Substitutions in an antibody against a Leptospira metal-sulfur cluster biosynthetic enzyme

The antibody covers a surface of the Leptospira metal-sulfur cluster biosynthetic enzyme that runs from the N-terminus, across strands bearing charged side chains, to a loop with exposed phenylalanine and proline. All structures and binding effects described here come from prediction, not from experiment.

The target sequence, possibly one domain of the enzyme, is: MDLFNPKERQIYEELKHVIEPKIKMSVIDLGLVYNIKVEKYSAKIEITLPSLASPFGEYLQEEIRNRILLISGIKIVQTQVVWFPRWNFDLMAGENSKNKLGIYY

The starting antibody Fv is: VH: QVQLVESGGGLVQPGGSLRLSCAASGLTLRRYMMNWVRQAPGKGLEWVSVINGDDETYYADSVKGRFTISRHNSKNTLYLEMNSLRPEDTAVYYCARNPRVKLRVMDVWGQGTTVTVSS VL: DIQLTQSPSSLSASVGDRVTITCQASQDIDDYLNWYQQKPGKAPKLLIYDATNLVTGVPSRFSASGSGTDFTFTISSLQPEDIATYYCQHIDQTGSYYVTFGGGTKVEIK

The two are predicted to dock like this:
Amino acid sequence: MDLFNPKERQIYEELKHVIEPKIKMSVIDLGLVYNIKVEKYSAKIEITLPSLASPFGEYLQEEIRNRILLISGIKIVQTQVVWFPRWNFDLMAGENSKNKLGIYY
Amino acid sequence: QVQLVESGGGLVQPGGSLRLSCAASGLTLRRYMMNWVRQAPGKGLEWVSVINGDDETYYADSVKGRFTISRHNSKNTLYLEMNSLRPEDTAVYYCARNPRVKLRVMDVWGQGTTVTVSS
Amino acid sequence: DIQLTQSPSSLSASVGDRVTITCQASQDIDDYLNWYQQKPGKAPKLLIYDATNLVTGVPSRFSASGSGTDFTFTISSLQPEDIATYYCQHIDQTGSYYVTFGGGTKVEIK
């Protein structure tokens, strides 16, 4: 079941290119994106961060806004950091992703 | 094809115990928040529990201390261990998944397994 | 905790009628409300998410609106296959994780 409308799908694909600077993996691959909602010309993106101490929240939100504003038909982008449920690396990682990250520790 | 199949329901006496299973195919359970939702005969839906990783679990007040949600990653199976069962626990029990990016919905449901608690 | 009050608890309507179901939240939940259909003997099926968004493949006669505390679910032209019980749902993630369903609305053909 695909819960994304076409614009939400397009946003999801763009977010694969937004890289968390410390871990060097996309916000999608890390499972940091909790919601994508598009209604008319407005997009709302909810993300979490790997920890409360992460210094990259504003950077990631700005990078997301800048990329999504380039999508035709999107005029307004809102981003929000949410903390619940807790981010869990094991939830977002497949076996290949875990092996890749282990190499870079 | 994504599918969830519950099993392990049955008739049990008050105070008894039962373990429900939810076997998944077409998805890796470890990657998703997984829920149990129940429905008493002729009644509405009632959320029971959720698991997010091995140590992040939440329970409805009505089952706290009596029910335990868990999963076995290599068997790709979700469990609900029910202890100190009461007649009001009589219901069809469904497992349900939250999708990875739309965490505020339950998109995949099993067909349910029936638990009857009576003397 | 947030409660959802769904109205009516049951209704009967003719084929072709417009059917309206309401769901009221005990506090502001923004647009985080979902609608499910449950046919007799079947598991619930998600129809609408985030108050207004129709799931791909769900017939266009289904729609919903609202934000804050007052939400409405509509079947524009009732069909025989729409006989079911409909539930609103909210998932609360603010301080803990908790799921609330409305009491349900049983829809029948008269």

Numbering is sequential along each chain. The starting Fv is the initial lead, and each mutant is made from the current lead and compared with it.

With heavy-chain R100F, computed binding goes down. The CDR-H3 arginine only grazes the target, whereas phenylalanine packs against target G31 and M92. However, CDR-H2 loses hydrogen bonds to the backbone of target R86, which may outweigh the new packing. Arginine stays.

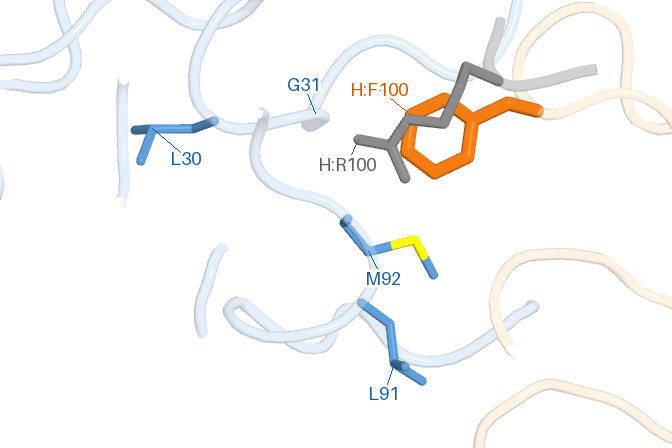
Heavy-chain R100F near target G31, L91 and M92, with the old side chain gray, the new one orange and target residues blue. Here and below, any dashes link polar atoms that lie close in one sampled model; only those that persist from model to model count as bonds in the text.

Heavy-chain N52L gives a predicted gain. This CDR-H2 position trades a hydrogen bond to the backbone of target R86 for packing on target F84, and heavy-chain D54 replaces D55 in a salt bridge to that arginine. Leucine probably suits the exposed aromatic ring better than a polar amide does. This mutant becomes the current lead.

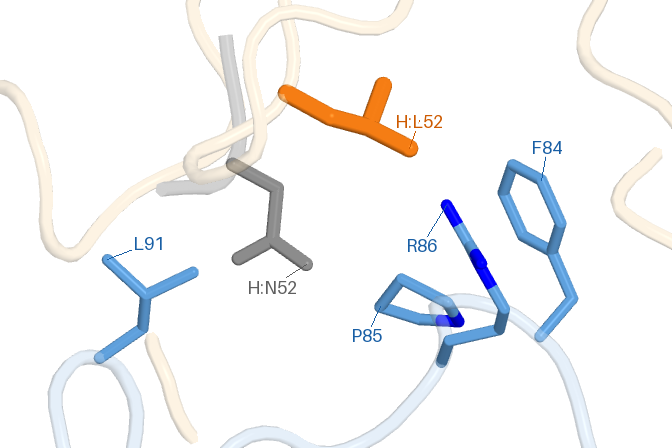
Heavy-chain N52L beside target F84, P85 and R86.

Heavy-chain G53M with light-chain D50K sends computed binding sharply down. Methionine adds packing on target P85, L91 and M92. In CDR-L2, however, lysine loses the aspartate's hydrogen bonds to target N35 and K37, and puts a positive charge against K37. Heavy-chain R104 also loses its salt bridge to target E46. Repulsion is a plausible cause, though the substitutions are not separated. Both are dropped.

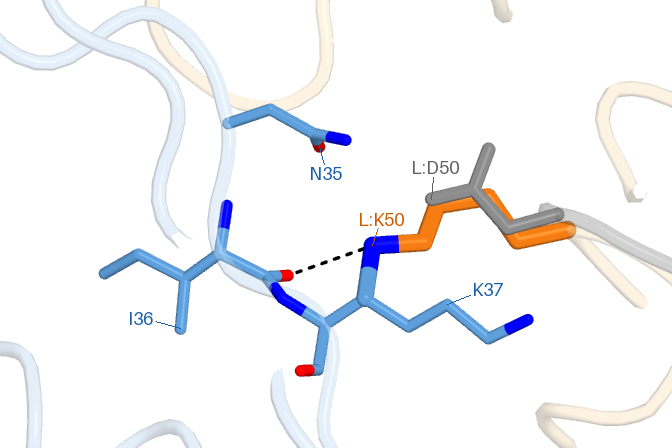
Light-chain D50K near target N35, I36 and K37.

Computed binding goes up with heavy-chain G53Y and light-chain Y32H. Where glycine hardly reaches target L91, tyrosine packs on both L91 and P85. The CDR-L1 histidine gives up the old tyrosine's hydrogen bonds to target K44 and E46 and makes no lasting contact. The new packing seems the likelier benefit, but the pair enters the current lead together.

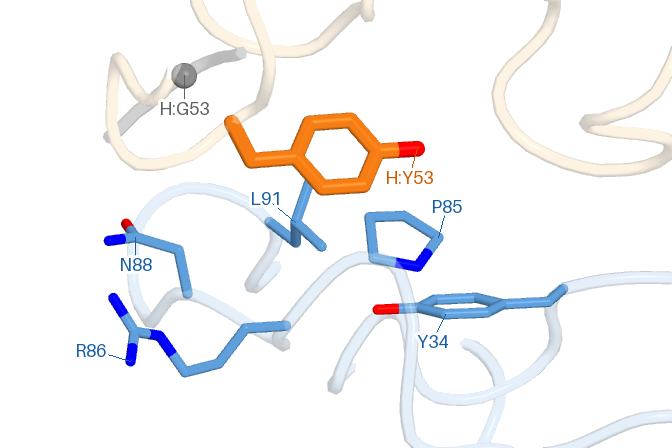
Heavy-chain G53Y among target Y34, P85 and L91.

Light-chain D92L leaves computed binding about level. Neither side chain at this CDR-L3 position holds a contact with the target, so the added hydrophobicity apparently finds no partner. It is not kept.

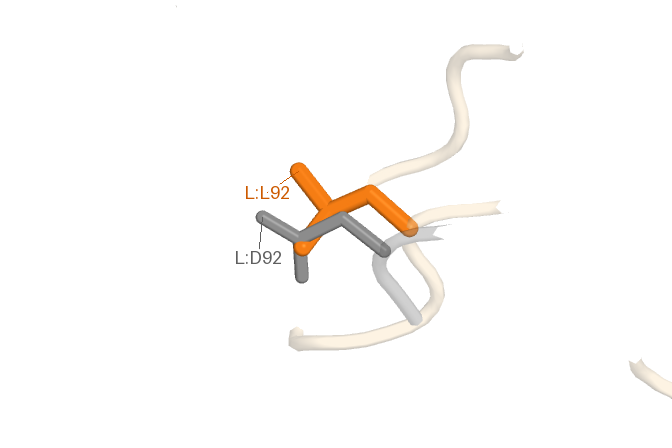
Light-chain D92L, with no target residue close enough to draw.

Heavy-chain P99A with light-chain T56S produces a predicted gain. Both lose contact: alanine only brushes target L3, where proline packed, and serine lacks threonine's hydrogen bond to the backbone of target F4. Meanwhile, heavy-chain V101 gains a backbone hydrogen bond with target I36, and heavy-chain K102 loses one with target Y34. Removing proline may let CDR-H3 settle better against the strand, although neither substitution is tested alone. Both join the current lead.

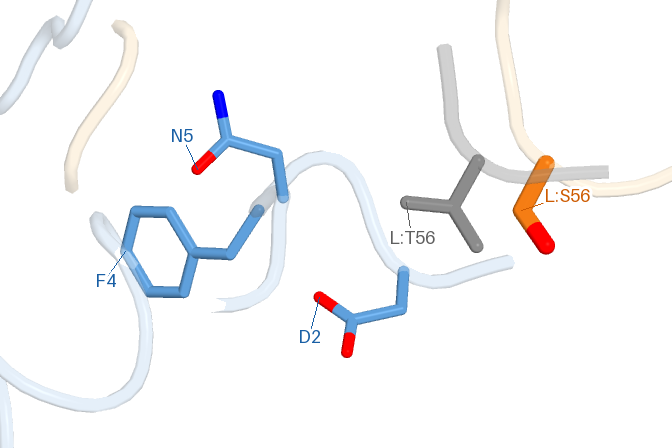
Light-chain T56S near target D2, F4 and N5.

Light-chain H32Y/Q93M makes little difference to computed binding. The restored tyrosine only skims the target's strands, and methionine in CDR-L3 packs on target F84 as glutamine does. The current lead stands.

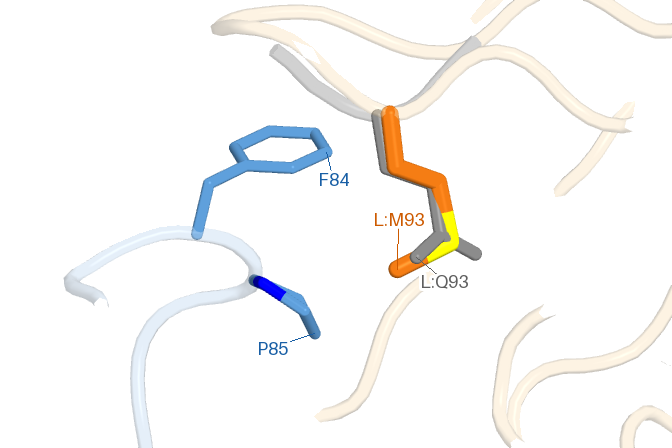
Light-chain Q93M beside target F84 and P85.

Heavy-chain Y53N brings a predicted loss. Tyrosine in the current lead spans target Y34, P85 and L91, while asparagine packs on L91 and M92 and leaves Y34 and P85 behind. This single substitution supports the idea that a broad ring fits the hydrophobic patch well, and tyrosine is retained.

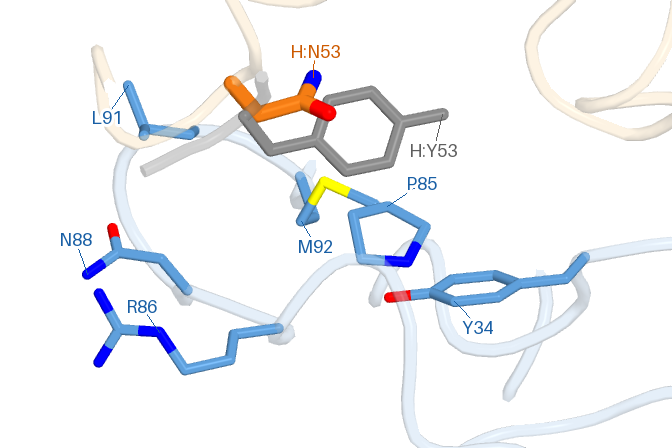
Heavy-chain Y53N among target Y34, P85, L91 and M92.

For heavy-chain R30E, computed binding goes down. The CDR-H1 arginine forms a salt bridge with target D90, whereas glutamate packs on target L91 instead. Heavy-chain Y53 also loses its packing on target Y34. An acidic side chain probably fits poorly near D90, and arginine remains.

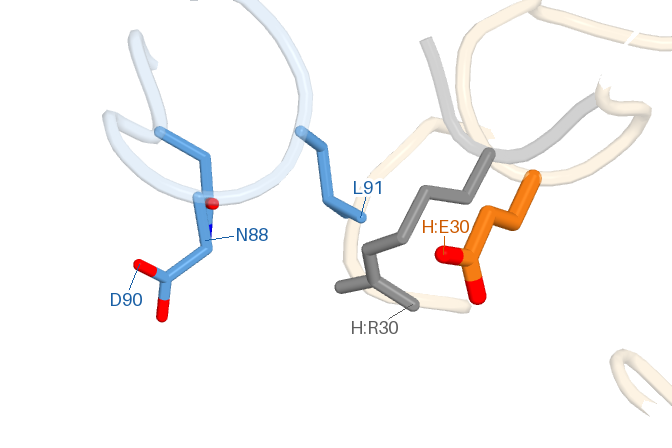
Heavy-chain R30E near target N88, D90 and L91.

Heavy-chain M106L has no clear effect on computed binding. This CDR-H3 position makes no sustained target contact with either hydrophobic side chain, and the substitution is set aside.

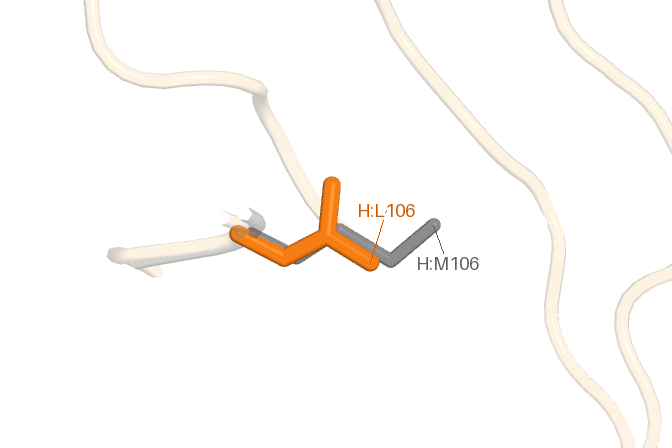
Heavy-chain M106L, with no target residue within drawing range.

A large predicted loss follows heavy-chain A99R/R104I. The new arginine packs on target L3 and hydrogen bonds to the backbone of target M1, but isoleucine cannot replace the salt bridge to target E46. The backbone bond between heavy-chain V101 and target I36 also disappears. Either substitution could be responsible, and neither is kept.

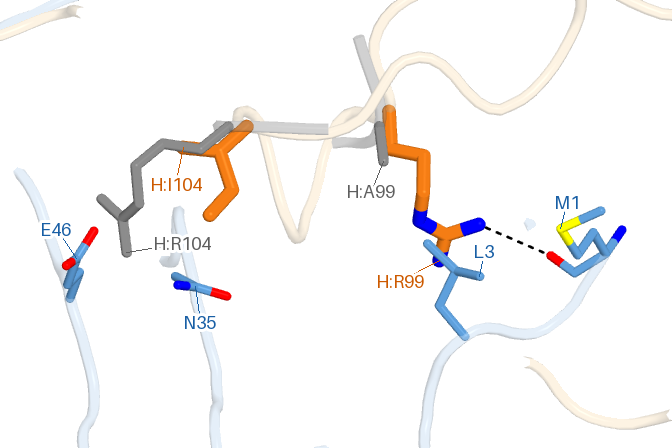
Heavy-chain A99R/R104I with target M1, L3, N35 and E46.

Heavy-chain D54E/R104K drives computed binding far down. Glutamate keeps the salt bridge to target R86 and adds contact with target N88, but lysine fails to hold target E46, and CDR-H1 loses its contacts with target D90. Both charges are conserved, so side-chain geometry seems to matter: arginine's reach and forked tip may be needed at E46. The pair is discarded.

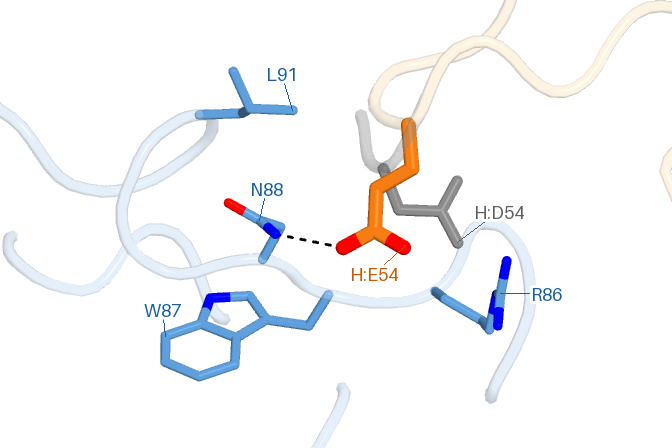
Heavy-chain D54E near target R86, N88 and L91.

With light-chain H32Y/Y98W, computed binding holds roughly steady. Tyrosine now packs on and hydrogen bonds to target K37, while position 98 in CDR-L3 stays out of regular contact with either ring. The extra contacts bring no evident benefit, and the current lead is unchanged.

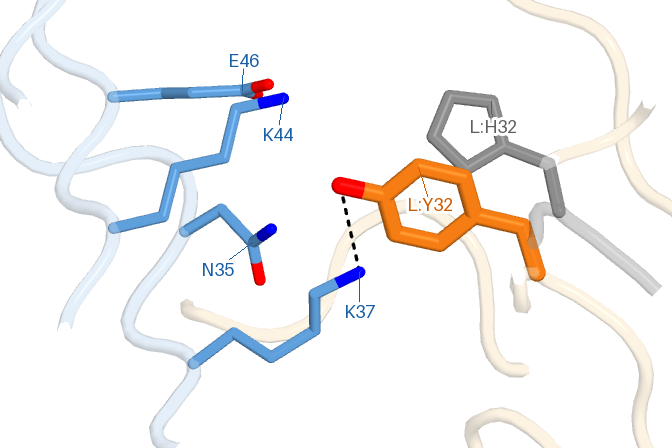
Light-chain H32Y near target N35, K37, K44 and E46.

Heavy-chain Y53E with light-chain Q93F results in a large predicted loss. Phenylalanine extends its position's packing from target F84 to P85. Glutamate, like asparagine earlier, gives up target Y34 and P85, and CDR-H1 again lets go of target D90. A charge on this hydrophobic patch is a likely cost, although phenylalanine may contribute. Neither is adopted.

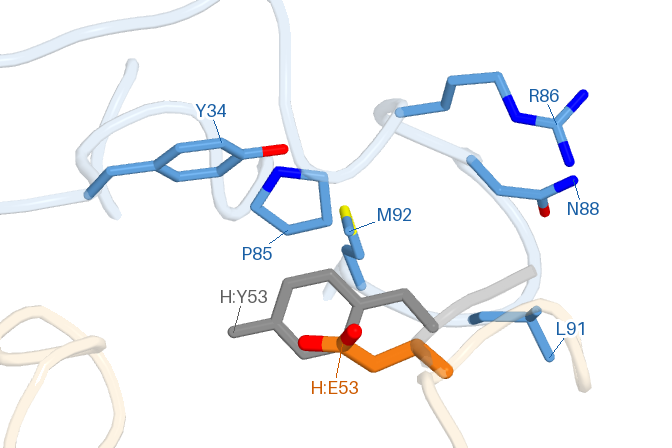
Heavy-chain Y53E among target Y34, P85, L91 and M92.

Light-chain D92L/Q93M leaves computed binding much as it is. Leucine again finds no steady partner, and methionine preserves the existing packing on target F84. Neither is carried forward.

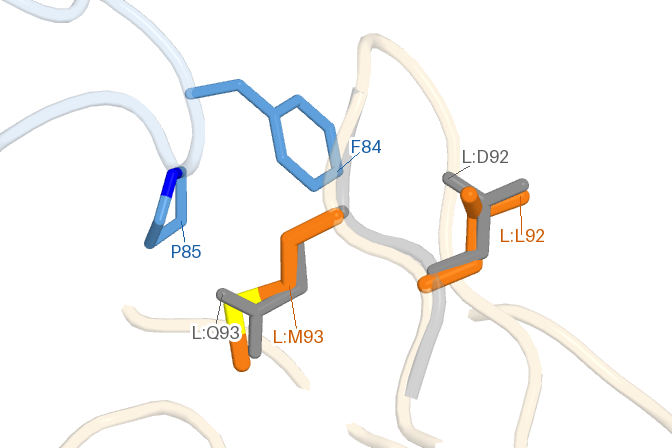
Light-chain D92L/Q93M with target F84 and P85.

Heavy-chain D55G with light-chain Y98W gives neither a predicted gain nor a loss. Neither position holds the target before or after. With heavy-chain D54 serving target R86, the neighboring aspartate appears dispensable. The current lead stays.

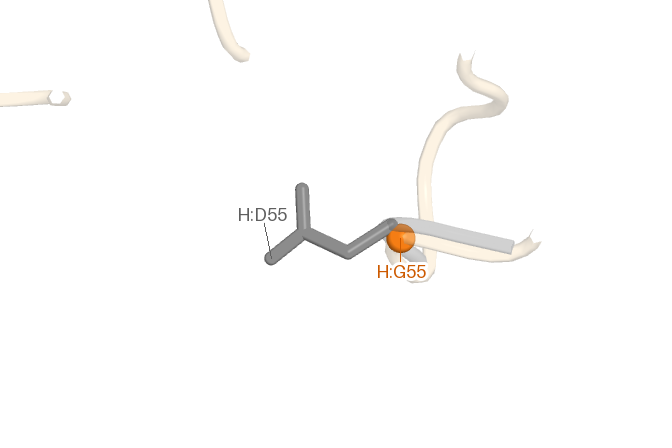
Heavy-chain D55G, with no target residue near enough to show.

Computed binding goes down with light-chain D31Y/S96W. In CDR-L1, tyrosine exchanges a salt bridge to target K37 for a hydrogen bond to target N35 and packing on K37 and K44. Tryptophan in CDR-L3, like serine, only grazes target F84. The lost charge pair may explain the result, though CDR-H1 contacts with target D90 weaken too. Both are dropped.

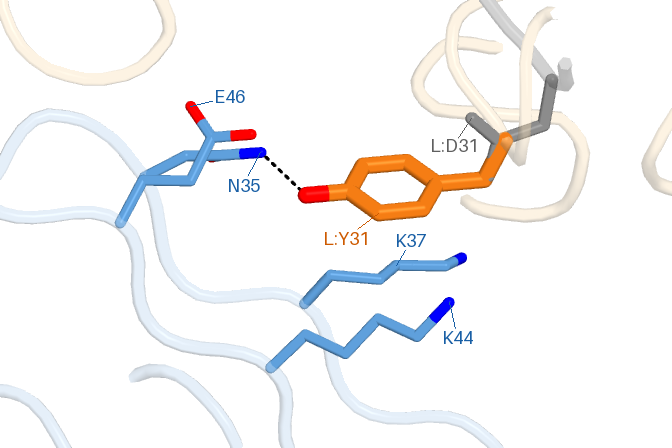
Light-chain D31Y near target N35, K37, K44 and E46.

Heavy-chain M106L with light-chain H32Y leaves computed binding essentially unchanged. Leucine has no stable target contact, and tyrosine again engages target K37 without apparent advantage, so neither is kept. Since restoring this tyrosine is neutral in every pairing, the earlier predicted gain probably comes mainly from heavy-chain G53Y.

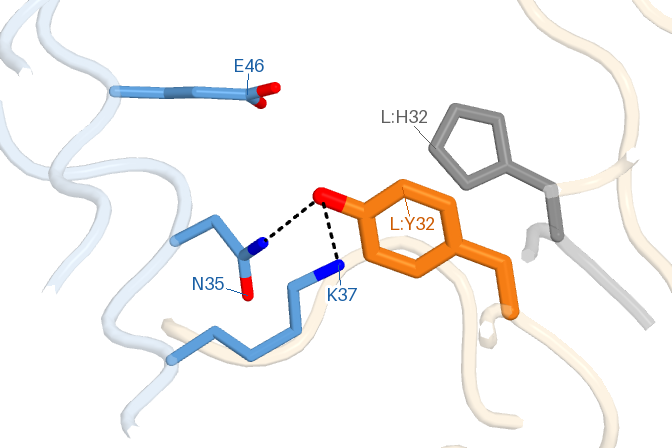
Light-chain H32Y beside target N35, K37 and E46.

The best design carries heavy-chain N52L/G53Y/P99A and light-chain Y32H/T56S. It shows a large predicted gain over the start, with a confidently modelled interface.

Its sequence is: VH: QVQLVESGGGLVQPGGSLRLSCAASGLTLRRYMMNWVRQAPGKGLEWVSVILYDDETYYADSVKGRFTISRHNSKNTLYLEMNSLRPEDTAVYYCARNARVKLRVMDVWGQGTTVTVSS VL: DIQLTQSPSSLSASVGDRVTITCQASQDIDDHLNWYQQKPGKAPKLLIYDATNLVSGVPSRFSASGSGTDFTFTISSLQPEDIATYYCQHIDQTGSYYVTFGGGTKVEIK

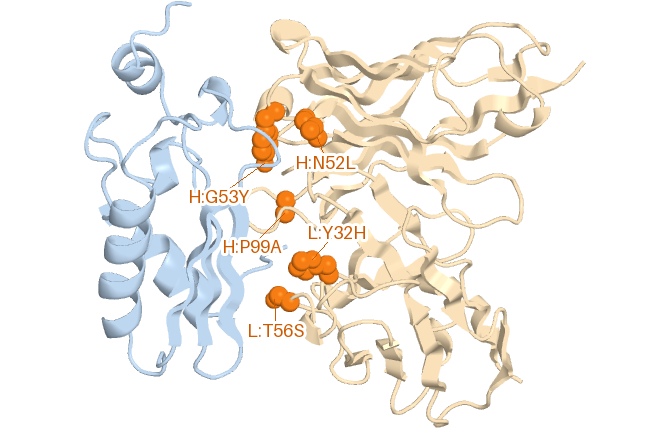
The whole final complex, with the target pale blue, the binder pale orange and side chains that differ from the start as orange spheres.

The predictions favor hydrophobic cover for the target's Y34, F84, P85 and L91, especially leucine at heavy-chain 52 and tyrosine at heavy-chain 53. CDR-H3 carries the middle of the modelled interface: heavy-chain V101, K102 and L103 lie along target Y34 to I36, and K102 also pairs with target E8. These residues are never varied, so their importance is inferred from contacts. Alanine at heavy-chain 99 and serine at light-chain 56 are favored as a pair.

Around this core, the predictions favor complementary charges: arginine at heavy-chain 30 for target D90, arginine at heavy-chain 104 for target E46, aspartate at heavy-chain 54 for target R86, and aspartates at light-chain 31 and 50 near target K37. Apart from heavy-chain 30, this evidence comes from paired substitutions. The predictions argue against like charges facing the target, a small polar or acidic residue at heavy-chain 53, phenylalanine at heavy-chain 100, and replacing heavy-chain R104, even with lysine. Substitutions at positions out of contact with the target, such as heavy-chain 106 or light-chain 92, offer no predicted gain.